# Substitutions in a minibinder directed against a Streptomycetaceae STAS domain

The surface covered by the binder was largely helical, with exposed leucine and methionine side chains among polar and charged residues. It belonged to a STAS domain-containing protein from Streptomycetaceae, and the binder was an 83-residue helical miniprotein.

Target sequence: MTSTPRPDTAAETTAAGENRLHIPLHGDLDHENADTLVRDVTARLAARPGASDLRLDCAGLGHIDSMGLSALLMIHRHARAARVRLHLDDRPAHLERLLRLTGTLDHLTGQGGTQRGTEASQAEAPTDGPS

Starting binder sequence: DFNLKAFYKDPENAKLVDEIFERVLEGDEDEVIEEYKEEDIKLFIKGLKGFIKKFGEEPKLVKKLKKLIKKFKRILKRLKKLQ

Computed backbone of the complex, before any changes:
Amino acid sequence: MTSTPRPDTAAETTAAGENRLHIPLHGDLDHENADTLVRDVTARLAARPGASDLRLDCAGLGHIDSMGLSALLMIHRHARAARVRLHLDDRPAHLERLLRLTGTLDHLTGQGGTQRGTEASQAEAPTDGPS
Amino acid sequence: DFNLKAFYKDPENAKLVDEIFERVLEGDEDEVIEEYKEEDIKLFIKGLKGFIKKFGEEPKLVKKLKKLIKKFKRILKRLKKLQ
């Protein structure tokens, strides 16, 4: 007896794909569209509070300038606030060079890895400060 | 549409951007010339000018951005001589 032991929904896409938000980037990223991209990504993050990863597919990305970099920094900030890891997939050479020039590659991709674990986060503020 | 001023009013965001630009200011010009092409430098300068247009109300940031532009214009002249 070979029953079909496949829980339909779970086995089919149990991959992290359900917790991933994938956004392809196309065209140039500059002063004309940087704000729109940040807004769109932020809205998608808010709509998927269970997401653990945000993947920006950069393969179709055209030219990017320093305004485009600020958009990526903003996206990273929003993802981090939502506890979502940002990935910049298939980065074209122009993006690689900009990220290296500005020293932001590790910040945006999280490749730094090792954190000093001074994680003595103040437990909270039971000192109900006078404010 | 999106308000970039609000982003830079947050002290943590402003500090992050300041640290990024400070790192670039402190970078070795010879390394930049060896690793980057003229078009990369032109795009970076163009972006810095765009930052100044949008954030002209932030005098400390603008002053640093002008230093960056001056540094990278010098780098661009050196790269053009190598053609």

All structures and changes in binding described here were computed, and none was measured. Each variant was made from, and compared with, the best design up to that point, termed the parent. Substitutions always refer to the binder.

## 1. p.Ile20His and p.Leu43Phe

For binding to the target, p.Ile20His with p.Leu43Phe was predicted to be harmful. In the parent, Ile20 in helix 2 lay against target Leu73 and Thr104, and Leu43 in helix 4 met target His63. The variant could not be placed reliably on the target, so its contacts were unknown. A polar imidazole may have suited the first site poorly, but neither substitution could be blamed individually. The parent was kept.

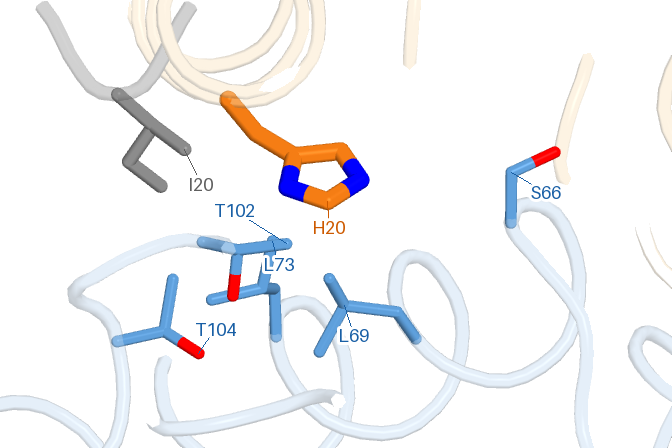
The p.Ile20His site near target Leu73, Thr102 and Thr104, with the old side chain in gray, the new one in orange and target residues in blue. In every panel, a dashed line is a polar contact in that particular model; some don't hold up in repeat predictions, and the text doesn't count them.

## 2. p.Asn3Pro

Relative to the parent, p.Asn3Pro raised predicted affinity. Asn3 in helix 1 had made no persistent contact, whereas Pro3 nestled against target Asp35, Val38, Arg39 and Met74. Binder Leu4 gained contacts with target Ala34, Asp35 and Ala71, although binder Phe2 left target Met74 and binder Val32 left target Leu101. Proline probably supplied a compact nonpolar surface while stiffening the start of the helix. This variant became the parent.

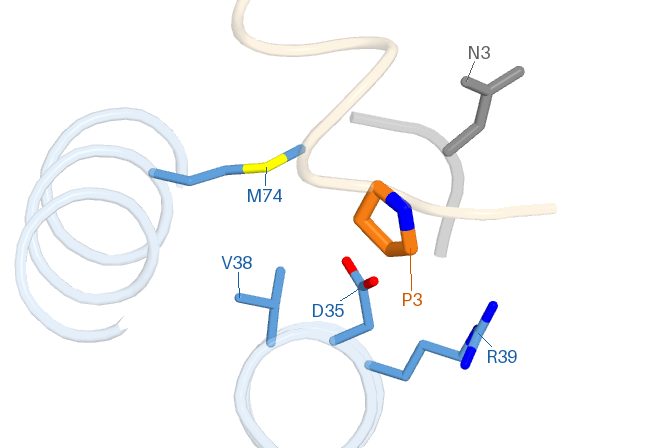
The p.Asn3Pro site with target Asp35, Val38, Arg39 and Met74.

## 3. p.Pro3Ser and p.Phe44Asn

Together, p.Pro3Ser and p.Phe44Asn strongly destabilized the modelled complex. They removed both the proline ring and an aromatic ring in helix 4 that had rested on target Leu98 and Leu101. No dependable binding arrangement emerged. Small polar side chains presumably covered these nonpolar patches poorly, although their separate effects were unresolved. The variant was discarded.

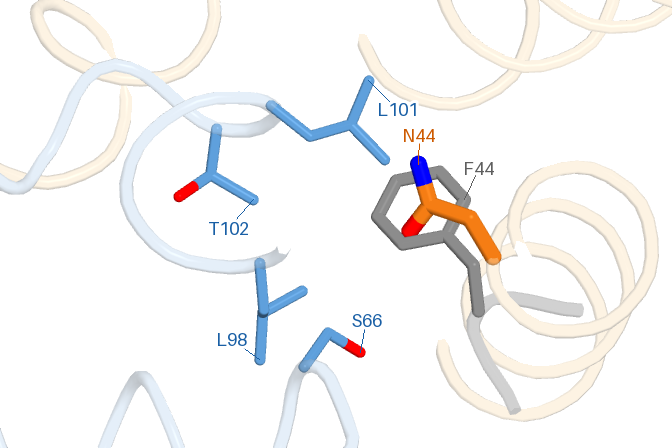
The p.Phe44Asn site with target Ser66, Leu98, Leu101 and Thr102.

## 4. p.Gly27Val and p.Phe44Tyr

The combination of p.Gly27Val and p.Phe44Tyr seemed to help predicted binding. Loop residue Gly27 had no lasting contact, but Val27 reached target Leu101, and Tyr44 preserved the contacts of Phe44 with target Leu98 and Leu101. Binder Tyr8 gained a hydrogen bond to target Ser70, while binder Leu4 lost target Met67 and Ala71. Fuller burial of Leu101 was a plausible explanation, though neither substitution was tested alone. Both were carried forward.

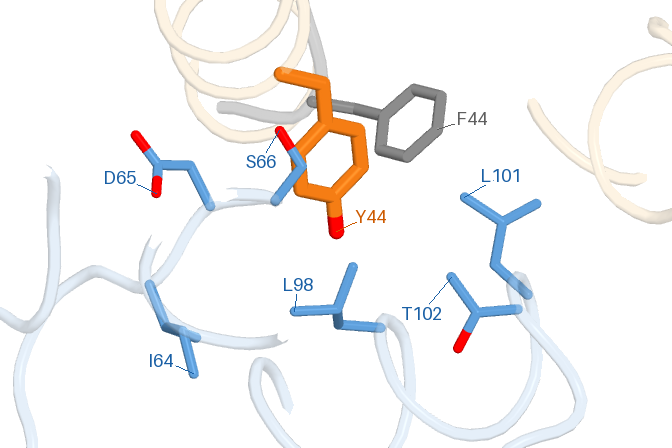
The p.Phe44Tyr site with target Ile64, Ser66, Leu98 and Leu101.

## 5. p.Leu48Phe and p.Gly50Ala

In helix 4, p.Leu48Phe with p.Gly50Ala was computed to be beneficial for binding. Leu48 had only grazed target Ser66, and the larger Phe48 made firmer contact. Position 50 had no consistent target contact before or after, but alanine generally stabilizes a helix better than glycine. Binder Lys37 also met target Arg97, and binder Lys54 formed a salt bridge with target Asp35. The gain could not be divided between the substitutions, and both entered the parent.

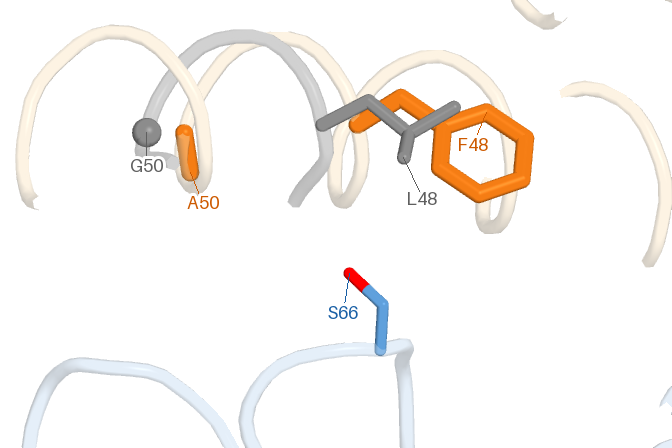
The p.Leu48Phe and p.Gly50Ala sites with target Ser66.

## 6. p.Tyr36His

With the parent as the baseline, p.Tyr36His left predicted affinity about the same. Loop residue Tyr36 had lain against target Arg97 and Leu101 and hydrogen-bonded to their backbone. His36 retained the side-chain contacts without those bonds, suggesting that a ring covering this spot was sufficient. Binder Lys54 exchanged its salt bridge to target Asp35 for contact with target His31. Tyrosine was retained.

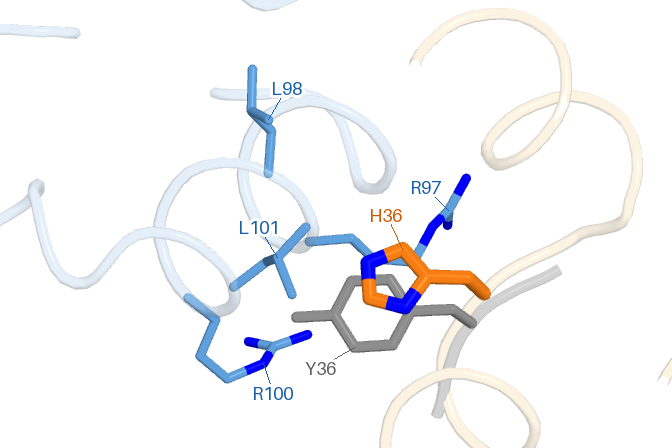
The p.Tyr36His site with target Arg97, Leu98, Arg100 and Leu101.

## 7. p.Asp40Ala

The p.Asp40Ala substitution markedly destabilized the predicted complex. Asp40 in helix 4 had sat against target Arg97 and formed a salt bridge with it. Ala40 made no sustained contact, and binder Lys37 also lost Arg97. Removing the carboxylate probably deprived this arginine of an important charge partner. The parent was unchanged.

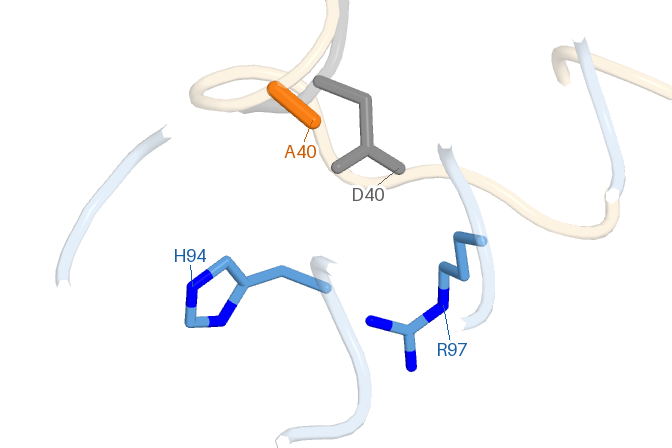
The p.Asp40Ala site with target His94 and Arg97.

## 8. p.Arg23Ser

The p.Arg23Ser change seemed to do little to computed binding. Arg23 in helix 2 had stretched across target Thr102 and Gly103, whereas the short Ser23 only brushed Thr102. Contact with this part of the target therefore appeared to contribute little at position 23. Serine was not adopted.

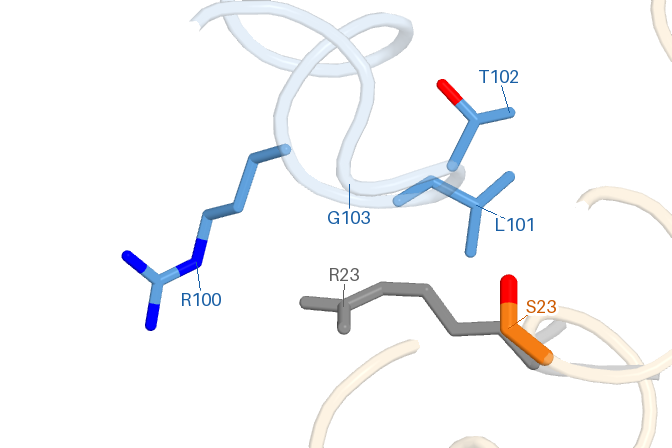
The p.Arg23Ser site with target Arg100, Leu101, Thr102 and Gly103.

## 9. p.Asp40Asn

For predicted binding, p.Asp40Asn was detrimental. Asparagine resembles aspartate in size but lacks its charge. The salt bridge to target Arg97 disappeared, leaving only glancing contacts with target His94 and Arg97, and binder Lys37 again lost Arg97. The penalty was milder than with alanine, suggesting that a polar side chain compensated partly but that negative charge mattered. Asp40 was kept.

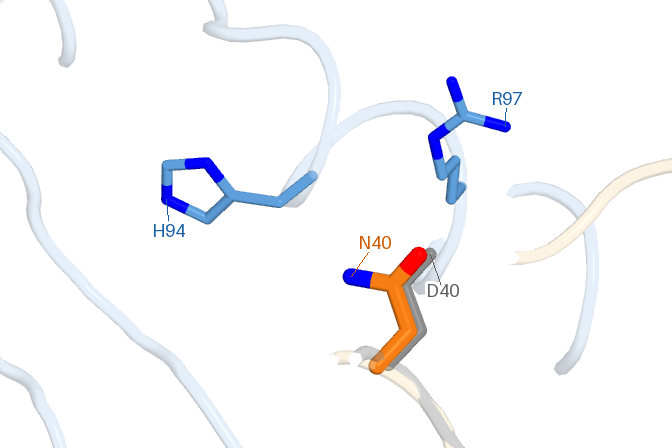
The p.Asp40Asn site with target His94 and Arg97.

## 10. p.Glu35Asp

Compared with the parent, p.Glu35Asp held predicted affinity near baseline. Binder Glu35 in helix 3 had formed a salt bridge with target Arg100, but the shorter aspartate made only marginal contact with target Arg97 and Arg100. This bridge thus seemed more dispensable than that of Asp40. Binder Lys37 lost target Arg97 here too, so that loss alone was unlikely to explain the results at position 40. The parent was retained.

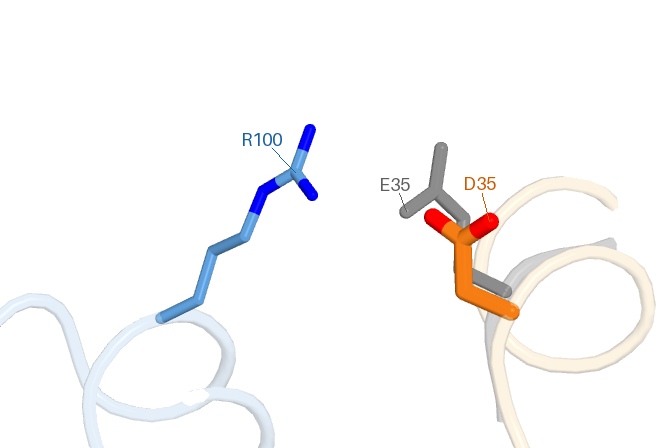
The p.Glu35Asp site with target Arg100.

## 11. p.Ile20Lys

The effect of p.Ile20Lys was to destabilize the modelled complex. Ile20 had fitted against target Leu73, Thr102 and Thr104. Lys20 kept Thr104 and hydrogen-bonded to the backbone of target Gly103, but gave up the other contacts, and the salt bridge from binder Glu35 to target Arg100 was lost. The new bond apparently did not repay the loss of branched nonpolar packing. Lysine was rejected.

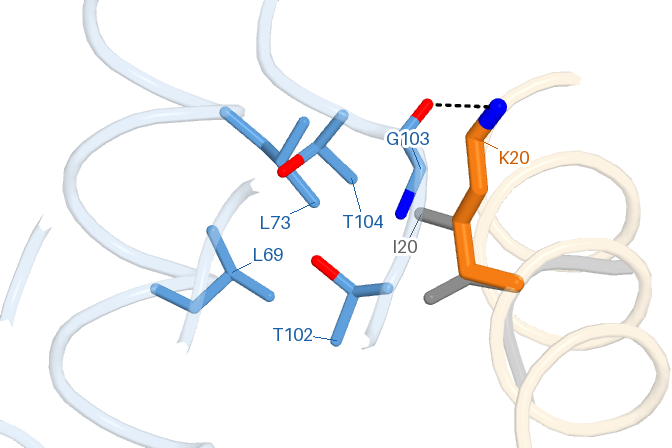
The p.Ile20Lys site with target Leu73, Thr102, Gly103 and Thr104.

## 12. p.Ile20Leu and p.Glu35Arg

Pairing p.Ile20Leu with p.Glu35Arg appeared to hurt predicted binding. Leu20 still met target Thr102 and Thr104 but no longer Leu73. Binder Arg35 could not reproduce the salt bridge to target Arg100 and only skimmed target Arg97. Altered shape at position 20, positive charge near the target arginines, or both could have been responsible. Neither substitution was kept.

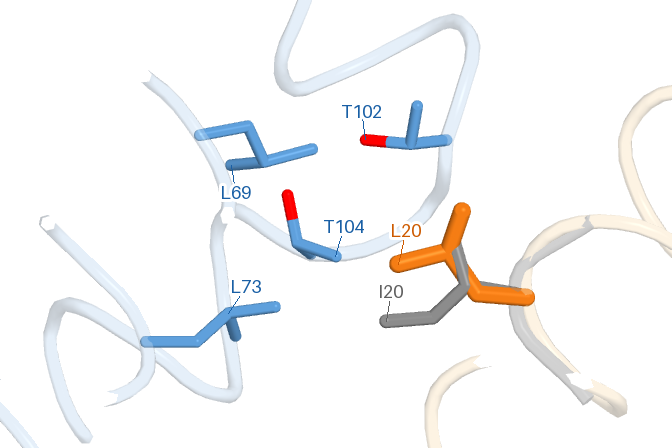
The p.Ile20Leu site with target Leu69, Leu73, Thr102 and Thr104.

## 13. p.Leu4Asp and p.Tyr44Phe

For binding, p.Leu4Asp with p.Tyr44Phe was predicted to be severely harmful. Leu4 had contacted target Ala34, Asp35, Ser70 and Met74, with a backbone hydrogen bond to Asp35. Asp4 kept only a faint contact with that like-charged residue, and binder Pro3 lost it as well. Phe44 still covered target Leu98 and Leu101. The contacts pointed toward charge repulsion and lost packing at position 4, but a cost of removing the tyrosine hydroxyl was not excluded. The variant was dropped.

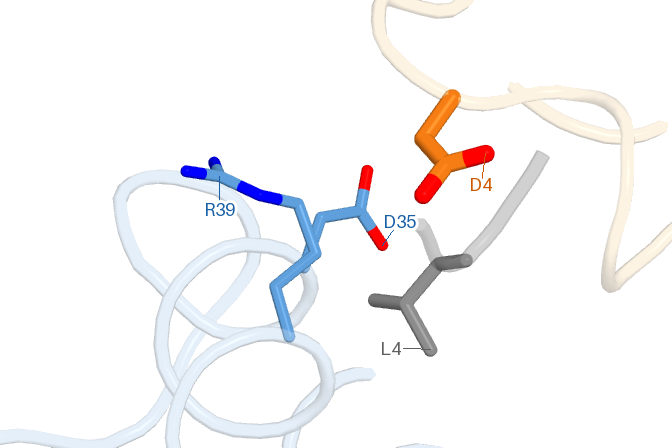
The p.Leu4Asp site with target Asp35 and Arg39, with the old binder superimposed on the new pose.

## 14. p.Leu43Thr

Against the parent, p.Leu43Thr increased computed affinity. Leu43 had leaned on target His63, whereas Thr43 contacted target Asp65, and binder Glu39 took up contact with His63. Binder Phe2 lost target Asp35. A smaller, hydroxyl-bearing side chain may have suited this polar target loop and left room for the glutamate. This variant became the parent.

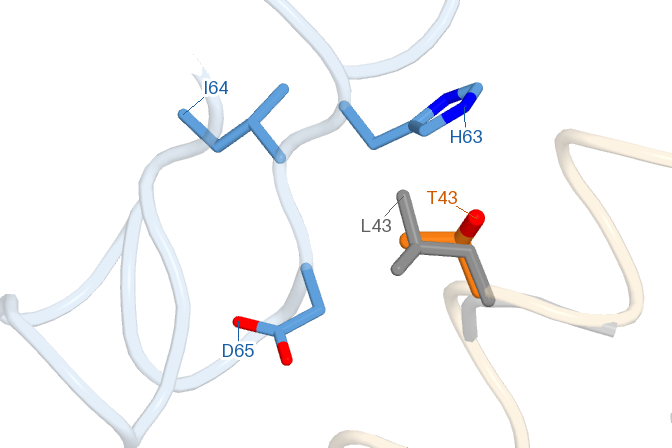
The p.Leu43Thr site with target His63, Ile64 and Asp65, with the old binder superimposed on the new pose.

## 15. p.Tyr36His and p.Phe48Ile

Together, p.Tyr36His and p.Phe48Ile left the stability of the predicted complex essentially unchanged. His36 again stayed against target Arg97 and Leu101 without hydrogen bonds to their backbone. Ile48 made much lighter contact with target Ser66 than Phe48 had. An aromatic ring at position 48 therefore seemed unnecessary in this background, which cautioned against crediting it alone for the gain in variant 5. The parent stood.

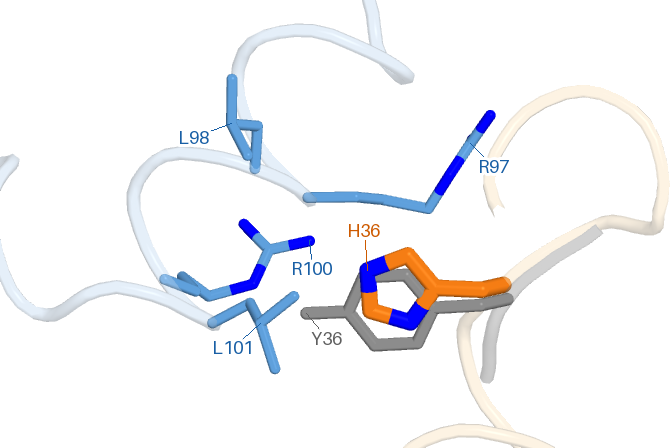
The p.Tyr36His site with target Arg97, Leu98, Arg100 and Leu101.

## 16. p.Asp10Trp and p.Tyr44Phe

The p.Asp10Trp and p.Tyr44Phe pair seemed to hurt modelled binding greatly. Loop residue Asp10 had formed a salt bridge with target Arg77, which Trp10 could touch but not neutralize. Phe44 retained target Leu98 but lost Leu101. Despite some new contacts elsewhere, binder Pro3, Tyr8 and Tyr36 lost interactions with target Met74, Ser70 and Leu101, respectively. Loss of the charge pair was a plausible cause, but p.Tyr44Phe also occurred in variant 13 and may have contributed to both results. Neither substitution was carried forward.

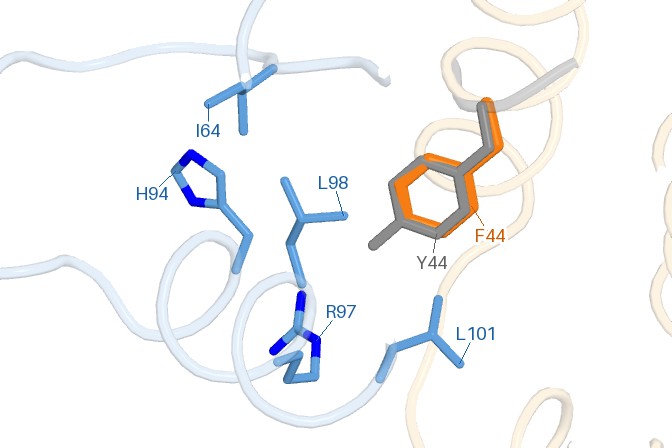
The p.Tyr44Phe site with target Ile64, Arg97, Leu98 and Leu101.

## 17. p.Glu35Gln and p.Phe55Gln

For binding, p.Glu35Gln with p.Phe55Gln was predicted to be inconsequential. In this parent, binder Glu35 was only loosely in touch with target Arg97, as was its replacement. Gln55 gave up the contact of loop residue Phe55 with target Met67, while binder Gly47 gained a backbone hydrogen bond to target Ser66. Either the lost contact was minor or the changes offset one another. The parent was kept.

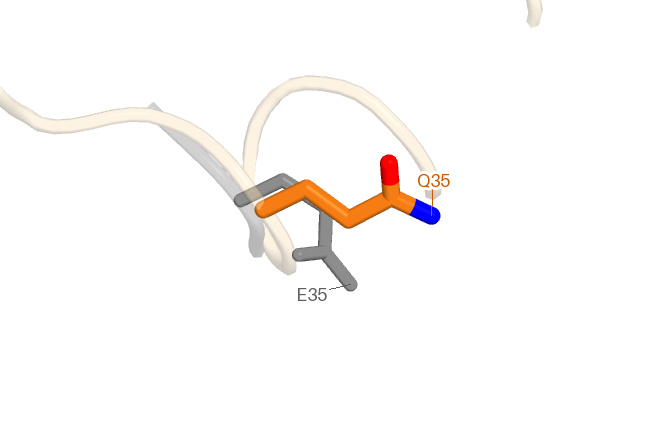
The p.Glu35Gln site, with no target residue near enough to be drawn.

## 18. p.Phe7Met and p.Phe72His

Relative to the parent, p.Phe7Met with p.Phe72His kept predicted affinity roughly at baseline. Phe7 in helix 1 had covered target Leu73 and Met74, and Met7 retained only Met74. In helix 5, His72 lost the contact of Phe72 with target Leu101. Binder Pro3 and Tyr8 also shed contacts, and binder Lys37 approached the like-charged target Arg97, while binder Phe51 gained target Ser66. The contacts did not readily explain this tolerance. Neither substitution was adopted.

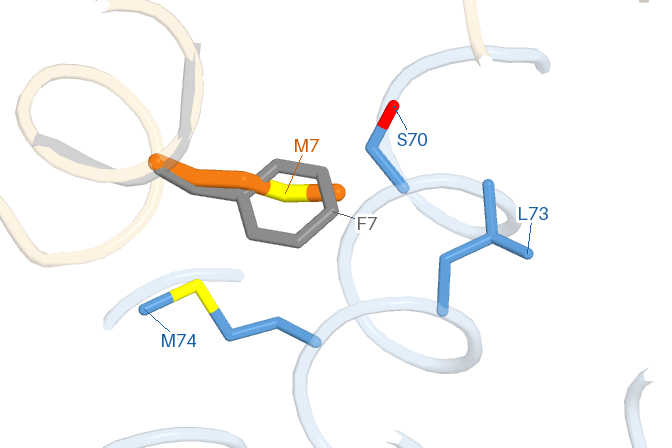
The p.Phe7Met site with target Ser70, Leu73 and Met74.

## Final design and preferences of the target

The best design was variant 14, carrying p.Asn3Pro, p.Gly27Val, p.Leu43Thr, p.Phe44Tyr, p.Leu48Phe and p.Gly50Ala. It was predicted to bind far better than the starting design, and its interface was modelled with confidence.

Final binder sequence: DFPLKAFYKDPENAKLVDEIFERVLEVDEDEVIEEYKEEDIKTYIKGFKAFIKKFGEEPKLVKKLKKLIKKFKRILKRLKKLQ

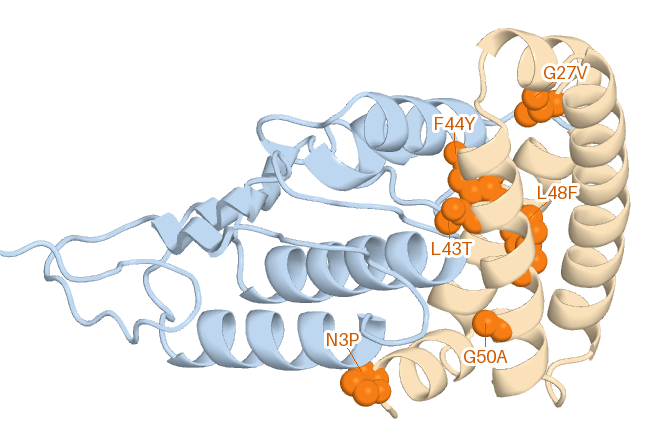
The final complex, with the target in pale blue, the binder in pale orange and side chains that differ from the start as orange spheres.

The predictions favored nonpolar cover for the target's exposed hydrophobic side chains. Binder Pro3 suited the patch around target Val38 and Met74, with Leu4 alongside it, and binder Ile20 suited the surface at target Thr102 and Thr104. Binder Val27 and Tyr44, introduced together, covered target Leu101, with the tyrosine also reaching Leu98.

Polar sites called for matching chemistry. The clearest predicted requirement was a negative charge at binder position 40, opposite target Arg97. Binder Asp10, joined by Glu12 and Asn13, engaged target Arg77, although its role was not isolated. Threonine was favored over leucine at binder position 43, beside target His63 and Asp65. Binder positions 7, 23, 36, 48, 55 and 72 tolerated the replacements tried, and position 35 tolerated acidic or neutral polar residues.

The predictions argued most directly against neutralizing binder Asp40 or placing lysine at position 20. On the weaker evidence of paired substitutions, they also disfavored an acid at binder position 4 beside target Asp35, arginine at position 35, small polar residues at positions 3 and 44, and the loss of Asp10 or of the Tyr44 hydroxyl.